# Reading a minibinder's interface with YlxM

The target is the UPF0122 protein YlxM from Bacillus subtilis.

Target sequence: MSLEKTTRMNYLFDFYQSLLTSKQKSYMSLYYLDDFSLGEIAEEYEVSRQAVYDNIKRTEAMLEQYEEKLLLLKKFQERKEMFNKLKELASGSKEEEEITALIEALEKLD

Starting minibinder: SSKDLSKDEIRAFLRYIFRVMVYENGPSGKAKHPATPAHKERSAELFARLEELLMRKHDRKHA

Predicted starting complex, target first:
Amino acid sequence: MSLEKTTRMNYLFDFYQSLLTSKQKSYMSLYYLDDFSLGEIAEEYEVSRQAVYDNIKRTEAMLEQYEEKLLLLKKFQERKEMFNKLKELASGSKEEEEITALIEALEKLD
Amino acid sequence: SSKDLSKDEIRAFLRYIFRVMVYENGPSGKAKHPATPAHKERSAELFARLEELLMRKHDRKHA
Repeated sequence: MSLEKTTRMNYLFDFYQSLLTSKQKSYMSLYYLDDFSLGEIAEEYEVSRQAVYDNIKRTEAMLEQYEEKLLLLKKFQERKEMFNKLKELASGSKEEEEITALIEALEKLD
Repeated sequence: SSKDLSKDEIRAFLRYIFRVMVYENGPSGKAKHPATPAHKERSAELFARLEELLMRKHDRKHA
């Protein structure tokens, strides 16, 4: 599994986990956050590895469908880019340290 | 040049970011809670100081 895929799933889970069932949240949390194997999750819940895999794959597809409709990750990434562009305006200035601190304070309020 | 914004362009960009922060959904993507008066005031203070410093930088660069 690629680092990019794992990173994306971590973001989508963070944004949309309130829309998942308790079982979906548990499996995704163990698999993506706690780095459990499918076998370890299957043993914990006394189900087959295939049942765990199928649940995780359905959940991943649901998270992507939620993102297609709601765009929370895309909007988050656009906001980060907006603040990064603002920090670029500080580059090379005498006031760079103070400007950067102000932008970081704004990011914290956002 | 693509990175050499005029003063008016810098002001427009700052006002755009302020509107996004105050009136649009935050990073969580949930429906926007109304910005409290305290949050609006604090954001406005930070943007005012930020504008002042960016205008000084612009003036030095184009002096």

All structures and binding effects here are computed, and none has been tested experimentally.

## The two helices and the N-terminal loop

What does Leu54→Asp do in the binder's second helix? The variant scores far below the starting design, which remains the baseline. Leu54 rests against the target's Leu89 and Ile99, whereas with aspartate the binder cannot be placed reliably. Burying a charge among those hydrophobic side chains is probably too costly.

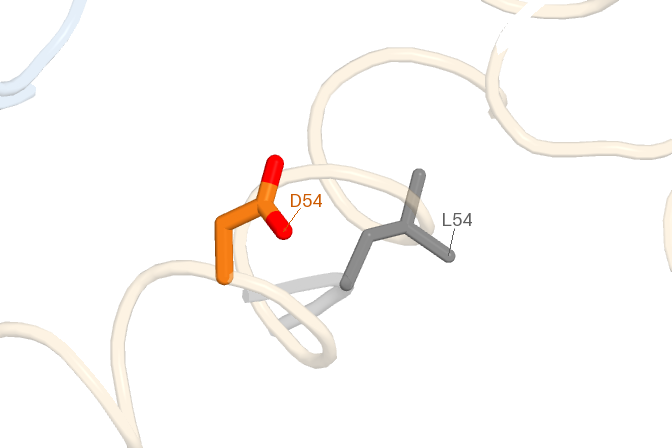
Leu54→Asp is shown with the old side chain gray and the new one orange; target residues, blue in close-ups, are too distant to appear. These views use one predicted model apiece and draw its polar contacts as dashes; a bond that most other predictions lack is treated as absent in the text.

How about Ser2→Ala + Ser43→Ile, in the N-terminal loop and second helix? Predicted affinity is higher, and the pair becomes the baseline. Neither serine engages the target much, but Ala2 meets its Lys85 and Leu89, and Ile43 its Leu109. Added nonpolar contact plausibly helps, though neither mutation can be credited alone.

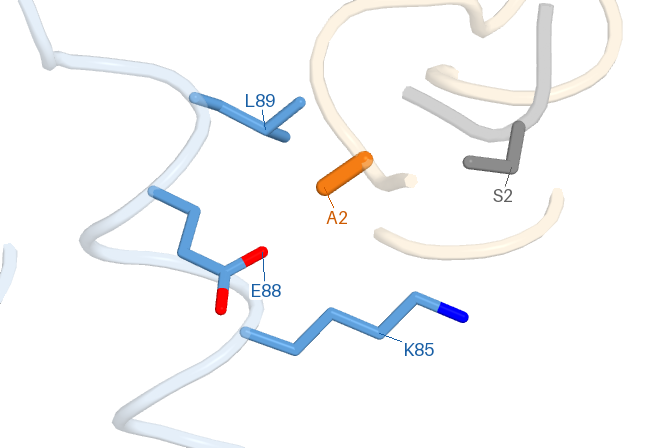
Ser2→Ala is shown with target Lys85, Glu88 and Leu89.

What happens with Met21→Trp in the first helix? It is predicted to be strongly deleterious. Met21 nestles among the target's Phe83, Leu106, Leu109 and Asp110, while the variant has no dependable bound structure. A flexible chain may suit this spot better than a large, rigid ring.

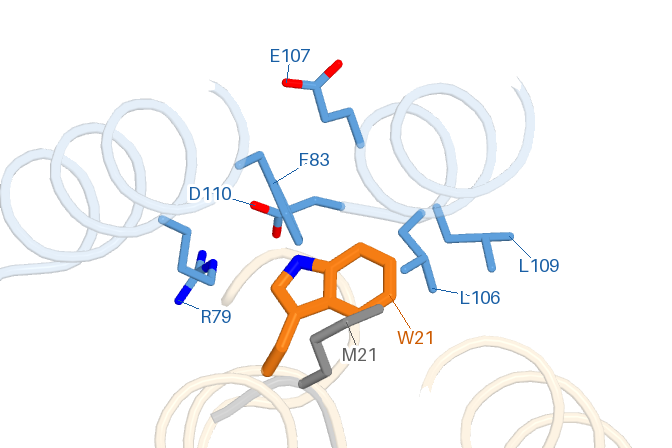
Met21→Trp appears amid target residues including Phe83, Leu106, Leu109 and Asp110.

Does Leu50→Ile in the second helix matter? It scores about level with the baseline, so leucine stays. Isoleucine keeps the target's Leu102 and Ile103 as neighbours and trades Leu86 and Ile99 for Leu106, apparently an even exchange of hydrophobic contacts.

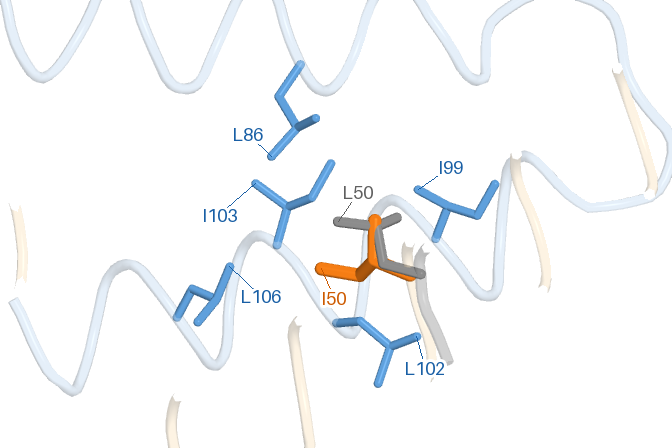
Leu50→Ile is shown with target Leu86, Ile99, Leu102, Ile103 and Leu106.

And Tyr16→Val in the first helix? Predicted affinity is lower. The tyrosine lies against the target's Met82, which the shorter valine hardly reaches. That lost coverage may explain the drop, despite new contacts elsewhere.

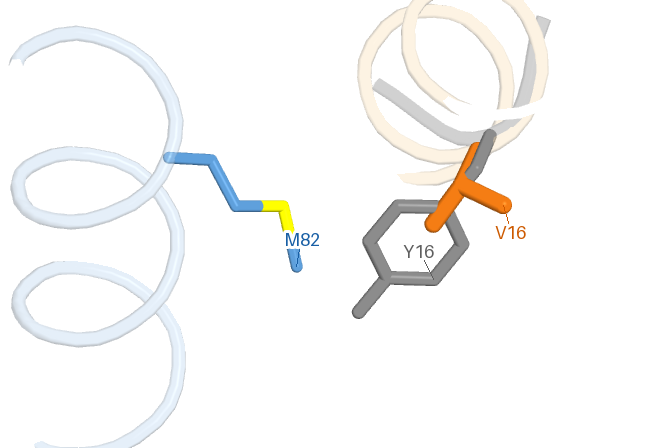
Tyr16→Val appears beside target Met82.

How does Ile43→Trp fare in the second helix? It scores below the baseline. Either side chain touches the target's Leu109, but in the variant the binder's Met21 loses target Leu106, Leu109 and Asp110. The bulky ring seems to disturb its neighbour's packing.

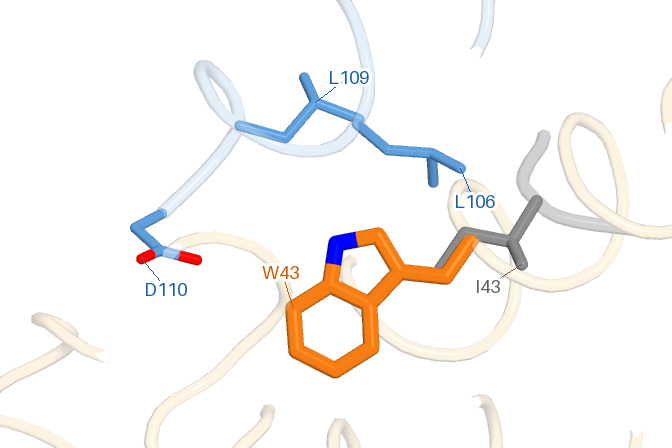
Ile43→Trp is shown with target Leu106, Leu109 and Asp110.

## Along the helical face

What comes of Ile17→Leu + Glu24→Asp, both in the first helix? The pair is predicted to be neutral and is not kept. Leu17 retains the target's Met82 while swapping Leu86 for Arg79 and Phe83. Glu24 only grazes target Arg79, so the shorter aspartate, which has no stable partner, probably gives up little.

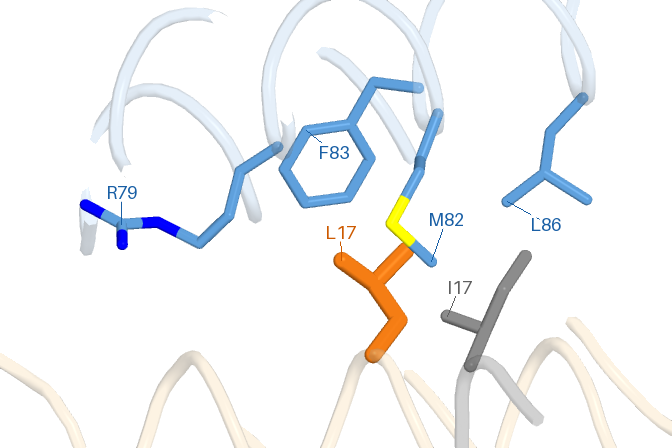
Ile17→Leu is shown with target Arg79, Met82, Phe83 and Leu86.

Where does Met21→Trp + Lys57→Asn land, with a mutation in each helix? It scores below the baseline. Trp21 now sits against target Arg79, Phe83 and Leu106 and hydrogen-bonds to Asp110, but misses Leu109. Asn57 keeps lysine's hydrogen bond to the target's Leu89 backbone and adds one to Ser93. Meanwhile, binder Phe13 loses target Lys85 and Leu86. Given its result alone, tryptophan is the likelier cause.

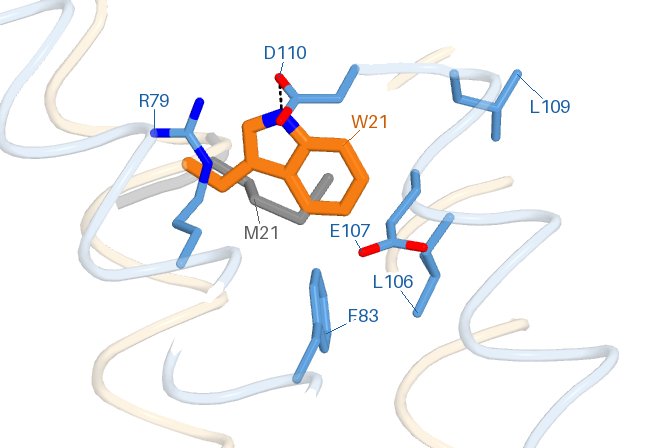
Met21→Trp appears with target residues including Arg79, Phe83, Leu106 and Asp110.

What is the effect of Phe47→Tyr in the second helix? Predicted affinity is essentially unchanged, and phenylalanine stays. Contact with the target's Leu106 fades, perhaps offset by gains elsewhere, such as a hydrogen bond from binder Tyr16 to target Glu78.

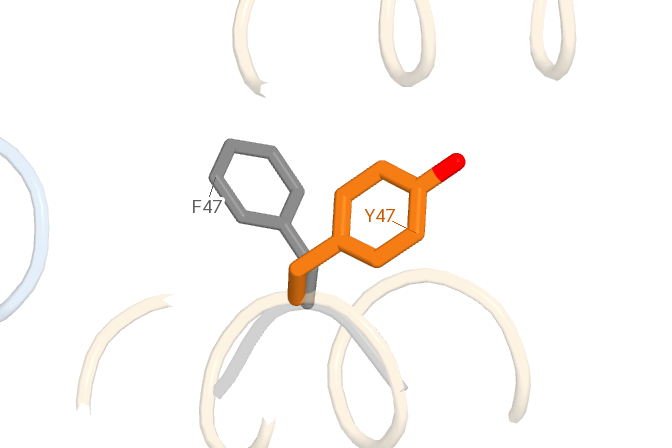
Phe47→Tyr is shown with no target residue near enough to draw.

What does Ile17→Leu do by itself? It is predicted to be neutral, leaving the baseline in place. Leucine again holds the target's Met82 and shifts from Leu86 toward Arg79 and Phe83, suggesting that the two isomers serve about equally well.

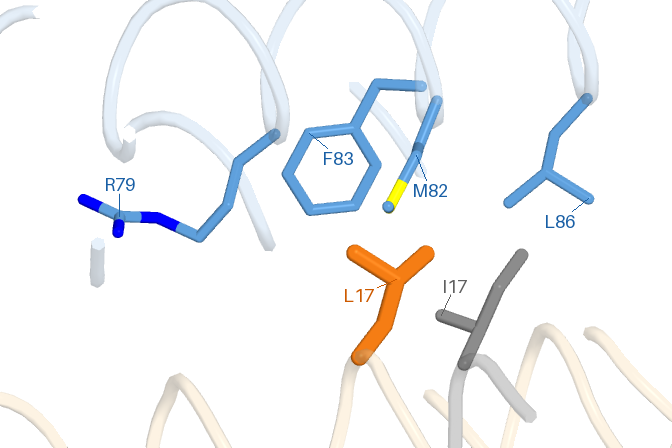
Ile17→Leu appears among target Arg79, Met82, Phe83 and Leu86.

## The flanks of the interface

How does the charge reversal Lys3→Glu play out in the N-terminal loop? It is probably deleterious in the model. Both side chains merely brush the target's Glu88 and Ser91. Repulsion from Glu88 is conceivable, but the contacts offer no clear explanation.

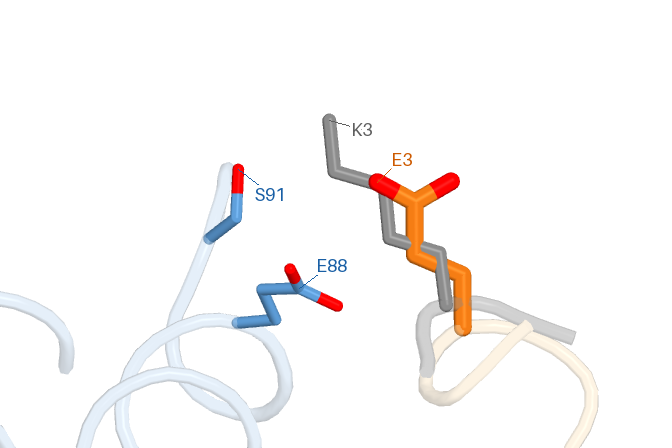
Lys3→Glu is shown with target Glu88 and Ser91.

What about Arg56→Lys in the second helix? Predicted affinity is probably lower. Both residues are positive and make only glancing contact with the target's Glu95, so the local picture does not account for this result.

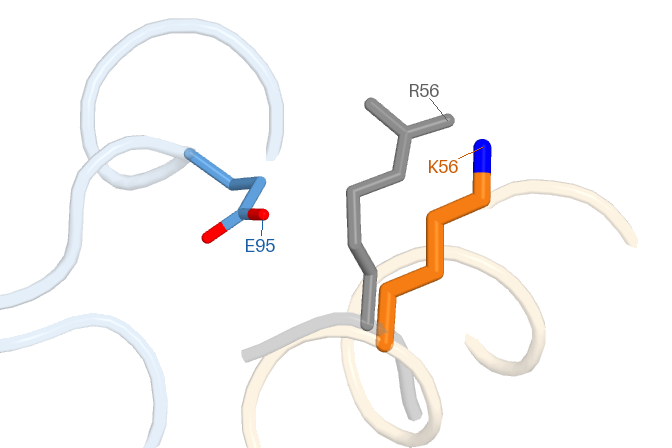
Arg56→Lys appears near target Glu95.

How do Glu24→Asp + Ile43→Trp behave together? The variant scores below the baseline. Asp24 forms a salt bridge with target Lys75 and Trp43 still meets target Leu109, but the binder's Phe13 and Leu46 lose the target's Leu86 and Ala105, respectively. Tryptophan, also unfavorable alone, is the more plausible culprit.

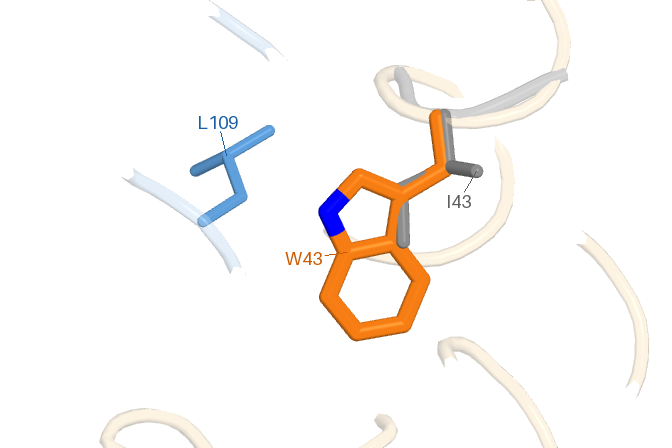
Ile43→Trp is shown beside target Leu109.

What follows from Lys57→Val, late in the second helix? It is predicted to be beneficial and joins the baseline. Lysine hydrogen-bonds to the target's Leu89 backbone and touches Ser93; valine fits against Leu89, Ser93 and Glu95. The binder's Lys61 takes over the backbone bond, so the design seems to gain packing while preserving the polar link.

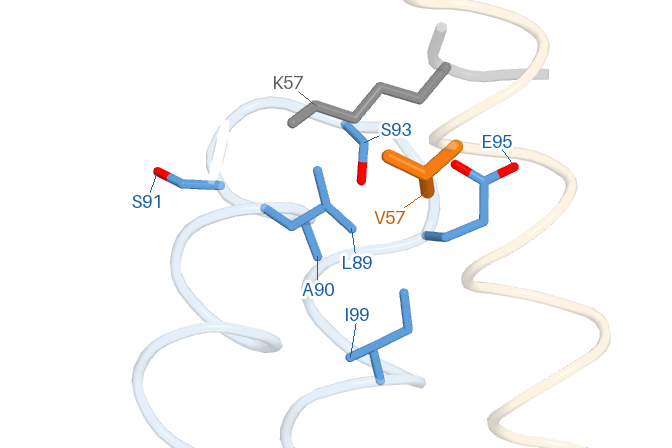
Lys57→Val appears with target residues including Leu89, Ser93 and Glu95.

## The first helix and its neighbours

How does Ile17→His compare? It scores above the baseline and is carried forward. In the Val57 design, Ile17 touches the target's Arg79, Met82 and Phe83. Histidine instead lies against Lys75 and Arg79, hydrogen-bonding to the latter, while binder Phe13 picks up target Arg79 and Phe83. A ring that can both pack and hydrogen-bond may suit this polar edge better than isoleucine or leucine.

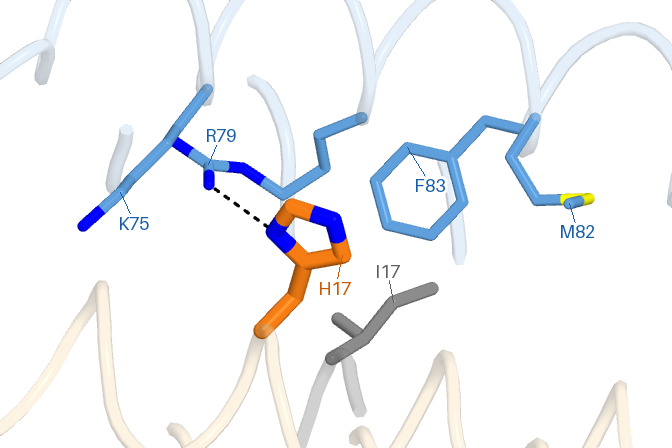
Ile17→His is shown with target Lys75, Arg79, Met82 and Phe83.

Does Leu5→Trp in the N-terminal loop change things? Predicted affinity holds about steady, and leucine stays. Tryptophan keeps the target's Met82 and reaches Leu86, but binder Ile10 loses that same Leu86, so gain and loss may cancel.

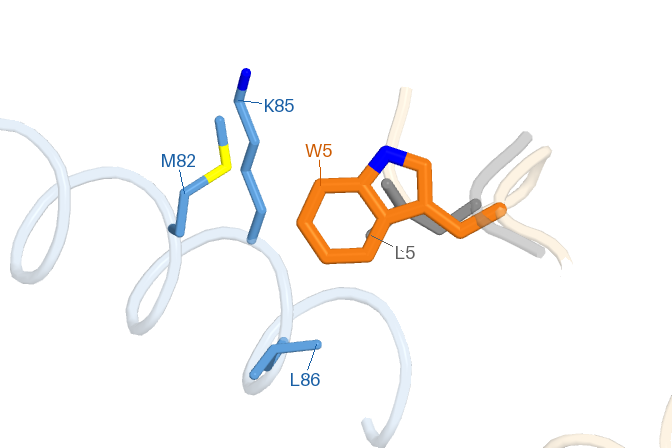
Leu5→Trp appears with target Met82, Lys85 and Leu86.

And Leu14→Ile + Lys61→Val, in the first and second helices? This variant probably scores below the baseline and is set aside. Binder position 14 loses its faint contact with target Leu86. Val61 still touches target Leu89, but its side chain cannot hydrogen-bond to that residue's backbone. The missing bond could matter, though neither mutation is tested alone.

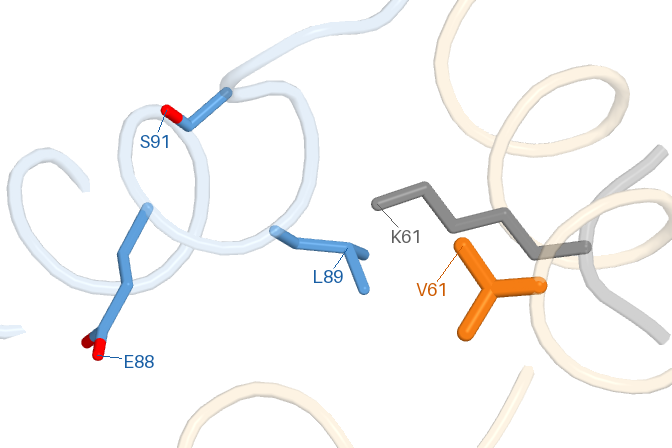
Lys61→Val is shown with target Glu88, Leu89 and Ser91.

## The interface as a whole

The best design carries Ser2→Ala + Ile17→His + Ser43→Ile + Lys57→Val. It scores far above the start, and its interface is modeled with confidence.

Its sequence: SAKDLSKDEIRAFLRYHFRVMVYENGPSGKAKHPATPAHKERIAELFARLEELLMRVHDRKHA

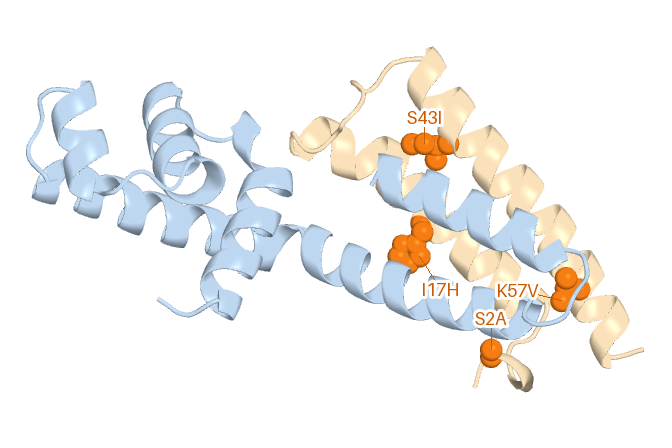
The whole complex shows the target in pale blue and the binder in pale orange, with side chains that differ from the start as orange spheres.

The predictions favor a hydrophobic core with polar edges. The binder's Phe13 covers the target's Met82, Phe83 and Leu86. On the second helix, Leu46, Phe47, Leu50, Leu53 and Leu54 form a nonpolar strip facing target Ile99, Leu102, Ile103 and Leu106. Near target Leu109, moderate bulk is preferred: flexible methionine at binder position 21 and isoleucine at 43.

At the edges, the models favor a hydrogen-bonding histidine at binder position 17 beside target Arg79, an aromatic ring at 16, and compact valine at 57, with Lys61 reaching the target's Leu89 backbone. The binder's Glu24, Arg49 and Arg60 supply opposite charges to target Lys75, Glu98 and Glu95, respectively.

The predictions argue most strongly against aspartate at binder position 54 and tryptophan at 21, and also against tryptophan at 43 or valine at 16.